The target is a bacterial RNA-binding S4 domain-containing protein.

Target sequence: MDEFTITGDYIELDKLLKAARLCGTGGEARIVISEGLVTVNGETELRLRRKVLPGMAVCYDGQTLTVR

Starting nanobody: QVQLVESGGGLVQAGGSLRLSCAASGRTSSINSMGWFRQAQGKEREFVATITFILGKNYYTNSVKGRFTISRDDATNTVYLQMNSLKPEDTAIYYCAALVLRPSPDDDYYDREYYWGQGTQVTVSS

Computed backbone of the complex, before any changes:
């Protein structure tokens, strides 16, 4: 299980995908979110700046990332 | 406006193969991705596969990985789904879908518009 540690209260979804290297650029992250290819806690997320809190799971391209 | 025409569905024995085609016409330059969804009787329509035009990356639902391959002919705006090692659980109406993304007043979202084909029946007998 992959984990991503944040220092603040949350991380925005598009920034998380880039920071975790699931996407190479912010533009790529925004495209895959807008395509409906990303889930947060099992539900498709279309908001580019969805606040992702510790304990939430993000899935994209067969990889699941838990935020801590 | 985008129009999609599917072909290639039919009846096949388990373990067999089919190739679905989807030709796009109209305002095709606005399309961000094309792909396939399927709907089995009594179930919700589910994602199968998509190819993103800008990223050039293919995505598949887990149950079809390794068996289905999506591809694109850029010159004809046609997308194919090669379905190998078919199982009875793959039986469904397969819909071609094209997704157009547009800027929205809420910059936290893109406006998403799907265009759908008519659907083509795929039936896999045991």
């Amino acid at each position: 299980m992959d984990e991503f540690t944040i220092t603040g209260d949350y991380i925005e979804l598009d920034k998380l995908l880039k920071a975790a290297r699931l996407c190479g650029t912010g533009g790529e992250a925004r495209i895959v979110i807008s395509e409906g290819l990303v889930t947060v806690n099992g539900e498709t997320e279309l908001r580019l700046r969805r606040k992702v809190l510790p304990g939430m799971a993000v899935c994209y391209d067969g990889q699941t990332l838990t935020v801590r | 406006q985008v129009q999609l025409v599917e072909s290639g569905g039919g009846l096949v024995q388990a373990g067999g193969s089919l190739r679905l085609s989807c030709a796009a016409s109209g305002r095709t330059s606005s399309i961000n991705s094309m792909g396939w969804f399927r709907q089995a009787q009594g179930k919700e329509r589910e994602f199968v596969a998509t190819i993103t035009f800008i990223l050039g990356k293919n995505y598949y639902t887990n149950s079809v990985k390794g068996r289905f391959t999506i591809s694109r002919d850029d010159a004809t705006n046609t997308v194919y789904l090669q379905m190998n090692s078919l199982k009875p659980e793959d039986t469904a109406i397969y819909y071609c879908a094209a997704l157009v993304l547009r800027p929205s007043p809420d910059d936290d979202y893109y406006d998403r518009e799907y265009y759908w084909g008519q659907g083509t029946q795929v039936t896999v007998s045991s």

All structures and outcomes here are computed predictions, with no experimental check behind them.

## Variant 1: R112S

Binder R112, in CDR3, hydrogen bonds to the backbone of target S34 and E35 and rests against target L46. Swapping it for serine is predicted to diminish binding sharply. The variant has no reliable placement on the target, so its contacts can't be read. Serine is probably too short to reach the backbone that arginine holds.

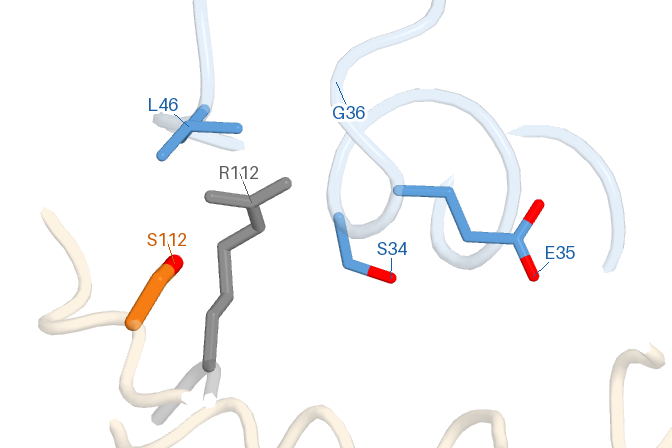
R112S near target S34, E35, G36 and L46, with the old side chain gray, the new one orange and target residues blue. Here and below, any dashes link polar atoms that lie close in one sampled model; the text counts only contacts that most of the models share.

## Variant 2: Y59W

In CDR2, binder Y59 lies against target L37, Y60 and D61 and hydrogen bonds to Y60. With tryptophan here, the variant ranks worse than the incumbent, which is still the starting design. W59 touches L37 and Y60 but gives up the hydrogen bond and the D61 contact, while binder R112 loses its bond to the target E35 backbone. The larger ring seems to preserve some packing without replacing tyrosine's hydroxyl.

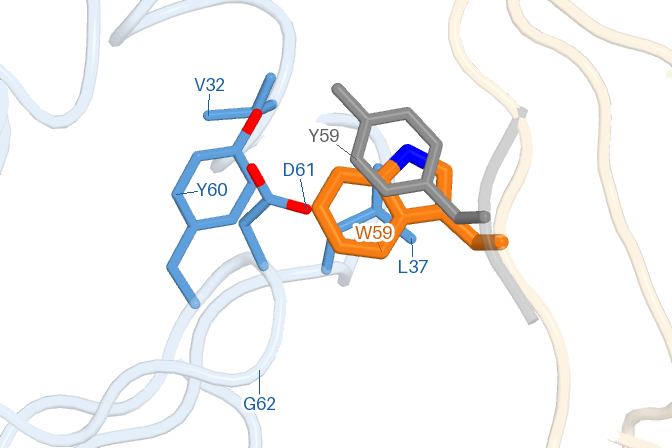
Y59W with target V32, L37, Y60, D61 and G62.

## Variant 3: Y59N

The same tyrosine, with its contacts to target L37, Y60 and D61, becomes asparagine. This underperforms badly in silico, and no dependable binding mode emerges. Asparagine can hydrogen bond, but likely lacks the reach and broad surface of the ring.

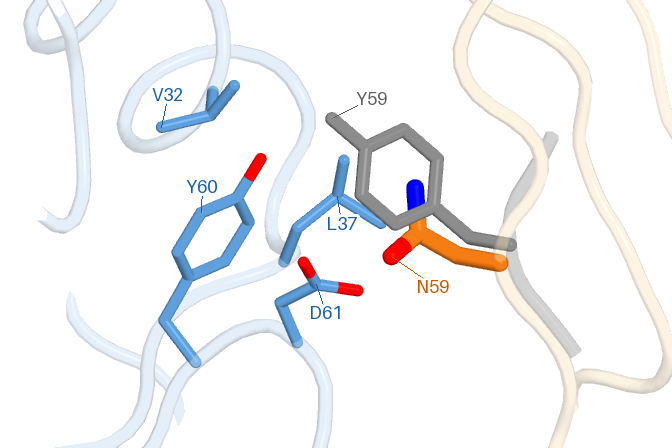
Y59N with target V32, L37, Y60 and D61.

## Variant 4: Y109V

Valine replaces binder Y109, a CDR3 residue lying against target loop residues L46 and R47. The swap is predicted to boost binding, and this variant becomes the incumbent.

V109 touches only R47. Elsewhere, binder D106 gains a salt bridge to R47, while binder D107 loses a backbone hydrogen bond to target R49 and binder Y110 leaves target L48. A smaller side chain may let the acidic CDR3 settle more favorably against this basic loop.

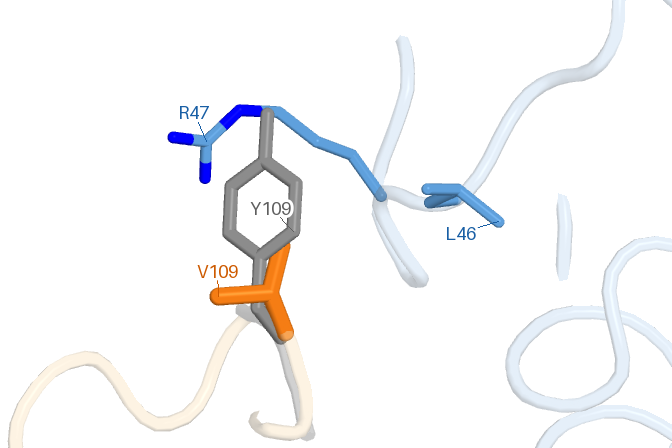
Y109V beside target L46 and R47.

## Variant 5: V109A

The newly installed V109, which contacts target R47, is trimmed to alanine. The result ranks far worse than the incumbent, and the modelled complex is uncertain. Tyrosine's bulk is evidently dispensable, but a lone methyl may be too little to cover the arginine's aliphatic stem or support the loop.

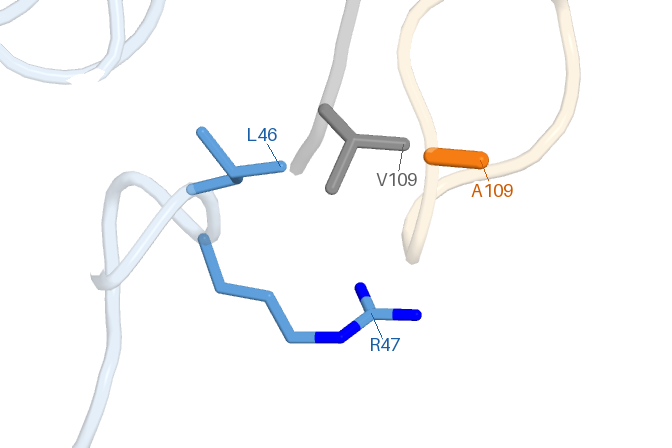
V109A overlaid on the incumbent's pose, with target L46 and R47.

## Variant 6: Y110E

Next along CDR3, binder Y110 touches S34 on the target helix. Glutamate here is predicted to diminish binding greatly. There is no trustworthy structure to inspect, but it plausibly costs both packing surface and repulsion, since it adds negative charge close to binder D106, D107 and D108.

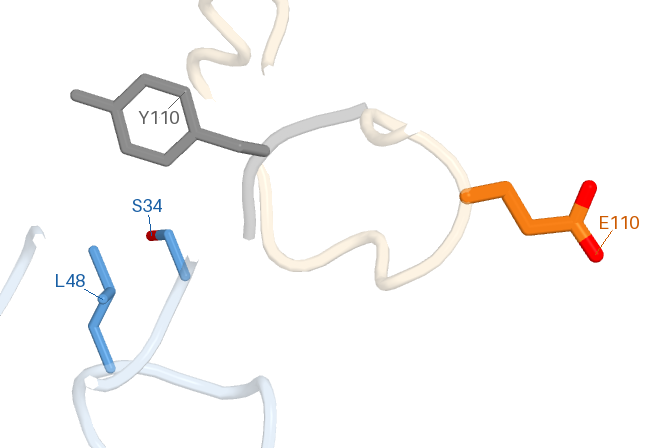
Y110E overlaid on the incumbent's pose, with target S34 and L48.

## Variant 7: Y110N

Neutral asparagine now replaces the Y110 ring that meets target S34. It underperforms heavily in silico, again without a convincing placement. Charge alone therefore seems an incomplete explanation for the glutamate result. The shared problem is more likely the loss of a sizeable nonpolar surface.

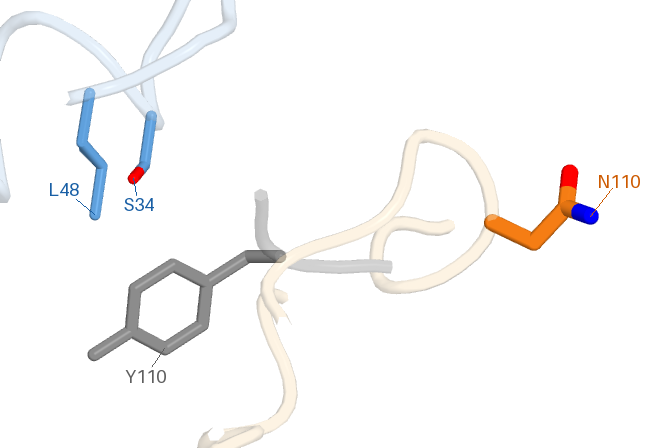
Y110N superimposed on the incumbent's pose, near target S34 and L48.

## Variant 8: L101Y

Binder L101, also in CDR3 and also against target S34, is swapped for tyrosine. The variant ranks far worse, and how it would sit on the target is unclear. A long, rigid ring may not fit the space leucine occupies, though a single substitution is thin evidence for that.

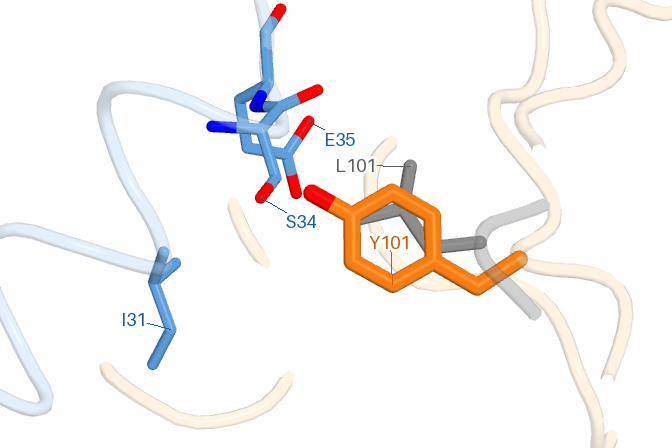
L101Y overlaid on the incumbent's pose, with target I31, S34 and E35.

## Variant 9: Y59R

Arginine takes the place of binder Y59, which contacts target L37, Y60 and the acidic D61. The swap is predicted to diminish binding substantially. R59 keeps only the L37 contact and forms no salt bridge with D61, although binder T52 gains a hydrogen bond to target E35. A nearby opposite charge apparently isn't enough to make a flexible chain substitute for a fitted ring.

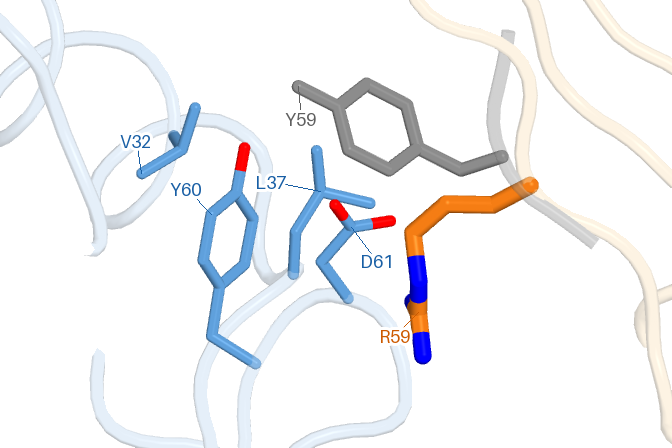
Y59R with target V32, L37, Y60 and D61.

## Variant 10: T52I

Binder T52, in CDR2, touches only target E35 and is changed to isoleucine. This variant outperforms the incumbent in silico and takes over, carrying both Y109V and T52I forward.

I52 keeps the E35 contact and also reaches target I31 and L37, while binder I54 loses touch with I31. Isoleucine retains threonine's branching at the beta carbon but is larger and entirely nonpolar, which probably suits this hydrophobic patch.

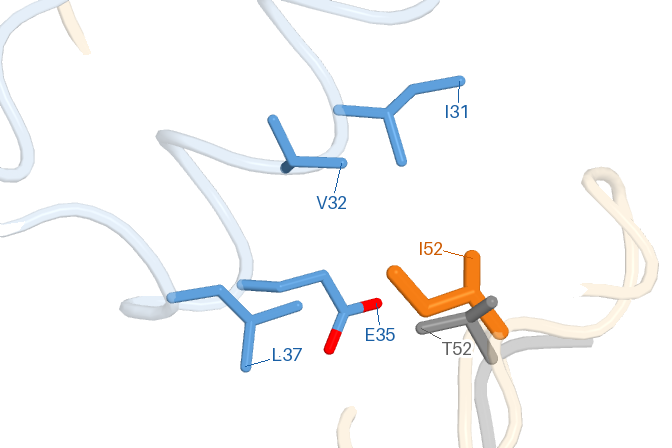
T52I among target I31, V32, E35 and L37.

## Variant 11: I52M

Methionine replaces the new I52, which spans target I31, E35 and L37. The design ranks far worse. M52 still meets E35 and L37 but trades I31 for target V32. Binder I54 regains I31, while binder Y59 loses both its packing and its hydrogen bond with target Y60. Hydrophobicity alone seems insufficient, as the longer, unbranched chain may disturb the neighboring tyrosine site.

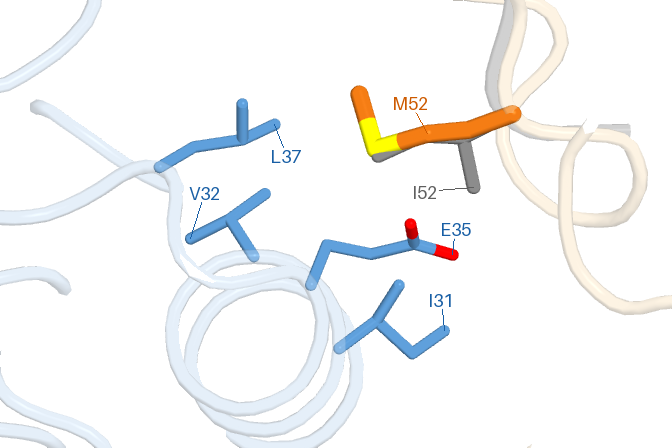
I52M among target I31, V32, E35 and L37.

## Variant 12: R112T

Binder R112, which bonds to the backbone of target S34 and E35 and leans on L46, becomes threonine. In silico, it underperforms by a wide margin. T112 only grazes S34. Binder D107 recovers its backbone hydrogen bond to target R49, but binder D108 loses its salt bridge to that residue. As with serine, the likely trouble is a side chain that can't span the gap.

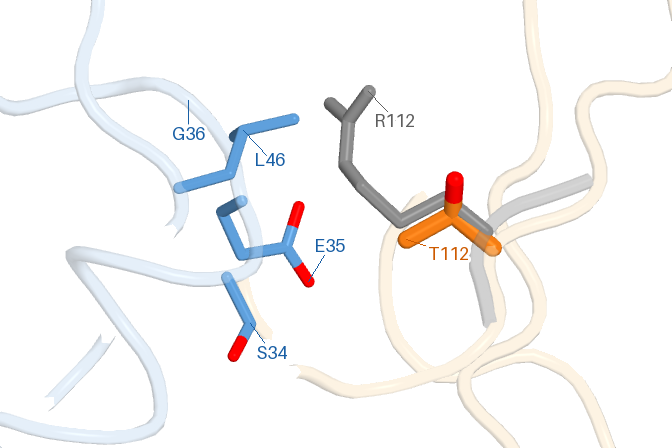
R112T with target S34, E35, G36 and L46.

## Variant 13: S33A

In CDR1, binder S33 hydrogen bonds to target E35, and alanine removes its hydroxyl. This is predicted to diminish binding steeply. A33 makes only marginal contact with E35. The hydroxyl probably matters because a carboxylate at an interface needs polar partners to replace the water it sheds.

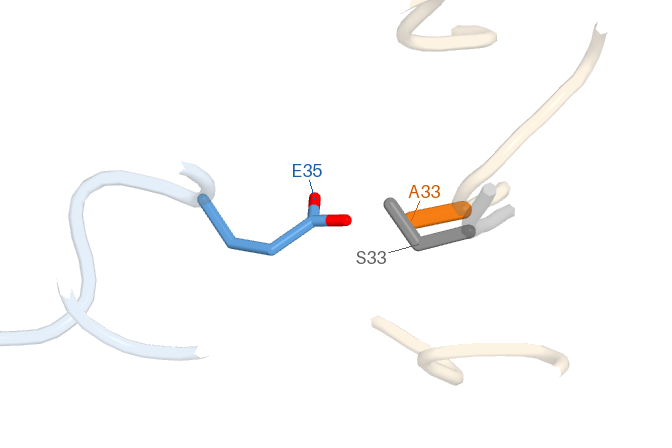
S33A beside target E35.

## Variant 14: I52K

Lysine goes in for binder I52, in contact with target I31, E35 and L37. The variant ranks far below the incumbent.

K52 forms a salt bridge with E35 but abandons I31 and L37. The rest of CDR2 rearranges its contacts too: binder L55 moves from target I31 to V32, binder K57 switches its salt bridge from target E28 to D61, and binder Y59 loses its hydrogen bond to target Y60. The new charge pair apparently can't pay for the disrupted fit.

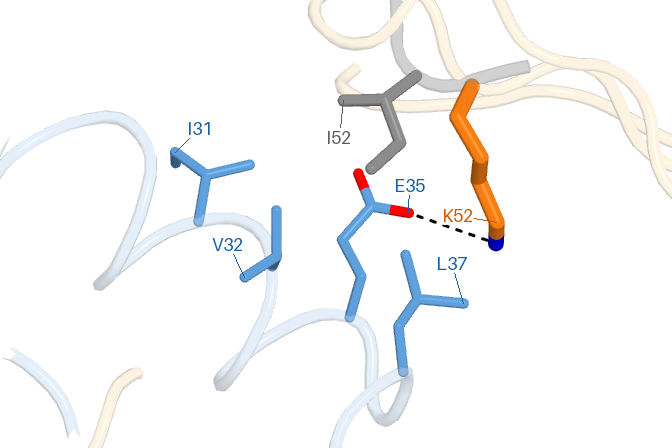
I52K among target I31, V32, E35 and L37.

## Variant 15: Y110I

Binder Y110, resting on target S34, is swapped for isoleucine. Predicted binding is essentially unchanged, so the incumbent keeps its tyrosine. I110 maintains the S34 contact, although binder D108 loses its salt bridge to target R49 and binder R112 its bond to the target E35 backbone. Set beside glutamate and asparagine, this suggests that nonpolar bulk matters more here than aromaticity.

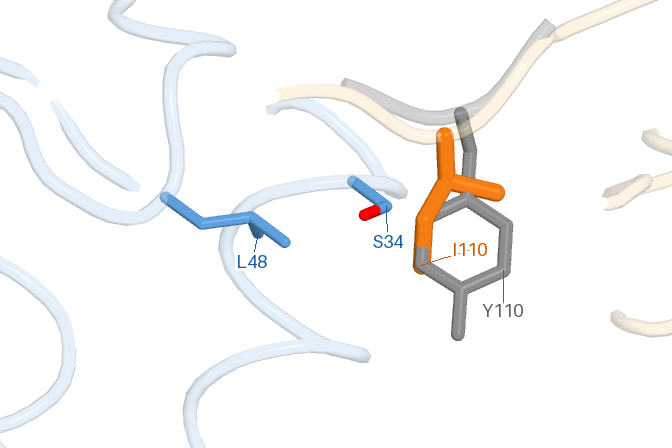
Y110I with target S34 and L48.

## Variant 16: R112W

Tryptophan replaces binder R112, the partner of target L46 and the S34 and E35 backbone. It underperforms severely in silico and yields no credible docked arrangement. Size alone doesn't seem to be the requirement: a rigid indole presumably can't mimic a flexible chain tipped with several hydrogen bond donors.

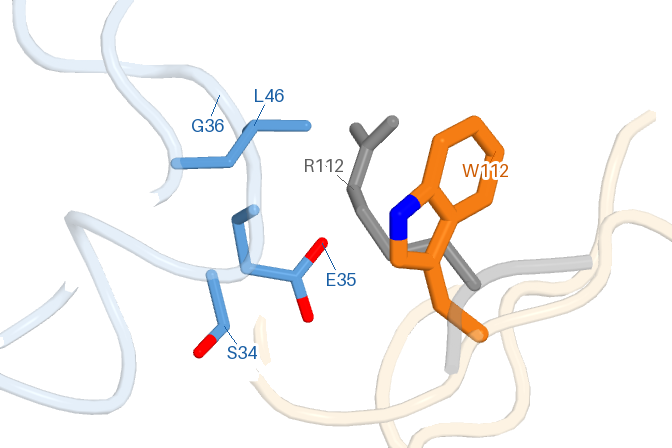
R112W with target S34, E35, G36 and L46.

## Variant 17: Y59R alongside I52

Arginine again replaces binder Y59 at target L37, Y60 and D61, now with isoleucine at binder position 52. It ranks far worse in this background too. R59 touches only L37, binder I52 loses target I31, and binder D108 loses its salt bridge to target R49. The extra packing from T52I doesn't appear to make the tyrosine expendable.

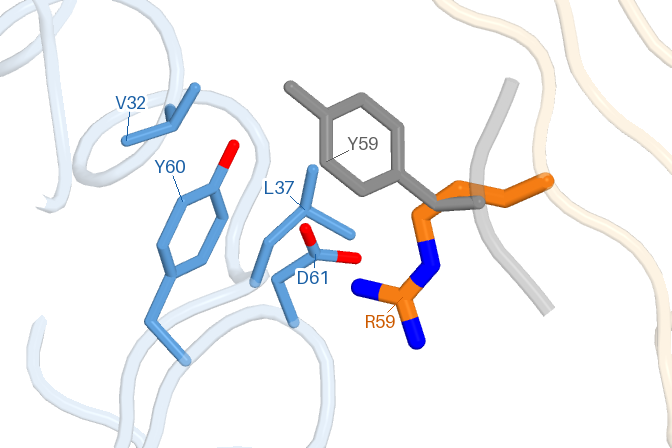
Y59R shown with target V32, L37, Y60 and D61.

## Variant 18: S33T

Binder S33, the hydrogen bond partner of target E35, becomes threonine, keeping a hydroxyl and adding a methyl. The swap is predicted to diminish binding markedly. Yet T33 retains the hydrogen bond and also packs against E35, so the contacts don't explain the result. Crowding by the methyl is one possibility.

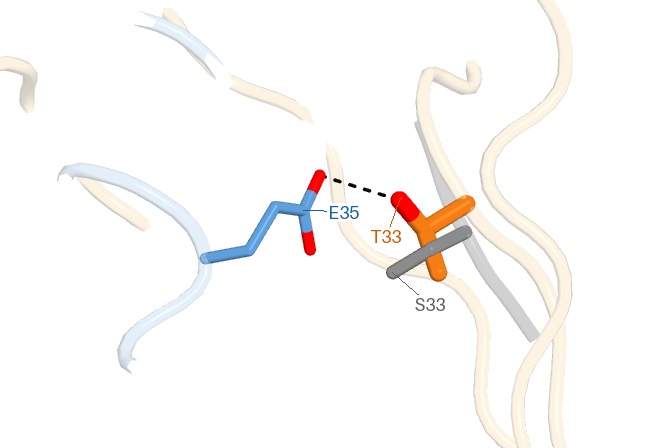
S33T beside target E35.

## The final design and what the predictions favor

The best design overall is variant 10, which combines T52I and Y109V and ranks far better than the starting nanobody.

Final sequence: QVQLVESGGGLVQAGGSLRLSCAASGRTSSINSMGWFRQAQGKEREFVATIIFILGKNYYTNSVKGRFTISRDDATNTVYLQMNSLKPEDTAIYYCAALVLRPSPDDDVYDREYYWGQGTQVTVSS

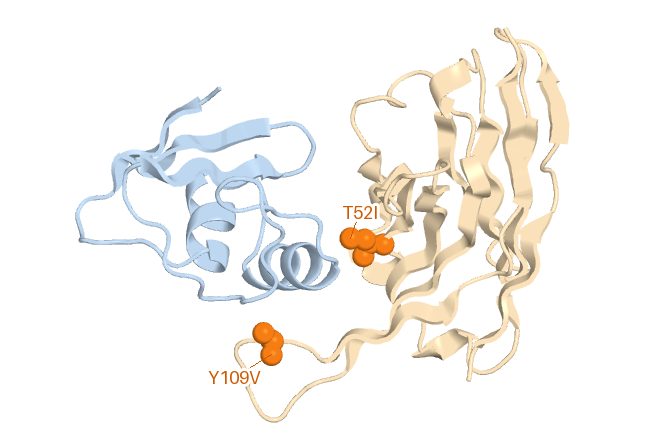
The final complex, with the target pale blue, the binder pale orange and the side chains changed from the start as orange spheres.

Around target S34 and E35, the predictions favor precisely placed hydrogen bond donors on the binder: serine at 33 and arginine at 112. Every replacement tried at either position ranks far worse. Against S34, they also favor leucine over tyrosine at binder 101, and a substantial, largely nonpolar side chain at 110, where tyrosine and isoleucine perform alike.

On the surface formed by target I31, L37 and Y60, the preference is for beta-branched, hydrophobic isoleucine at binder 52 and tyrosine at 59, which offers both a ring and a hydrogen bond. At the basic target loop from L46 to R49, valine at binder 109 is favored over both tyrosine and alanine. Binder D106, D107 and D108 supply the modelled salt bridges to target R47 and R49, and binder K57 pairs with target E28, though none of these positions is varied here.

The predictions argue against shortening or stiffening binder R112, altering S33 even conservatively, placing glutamate or asparagine at 110, or putting a long, flexible chain at 52. They also discourage trading good packing at 52 or 59 for a positive charge just because an acidic target residue is nearby.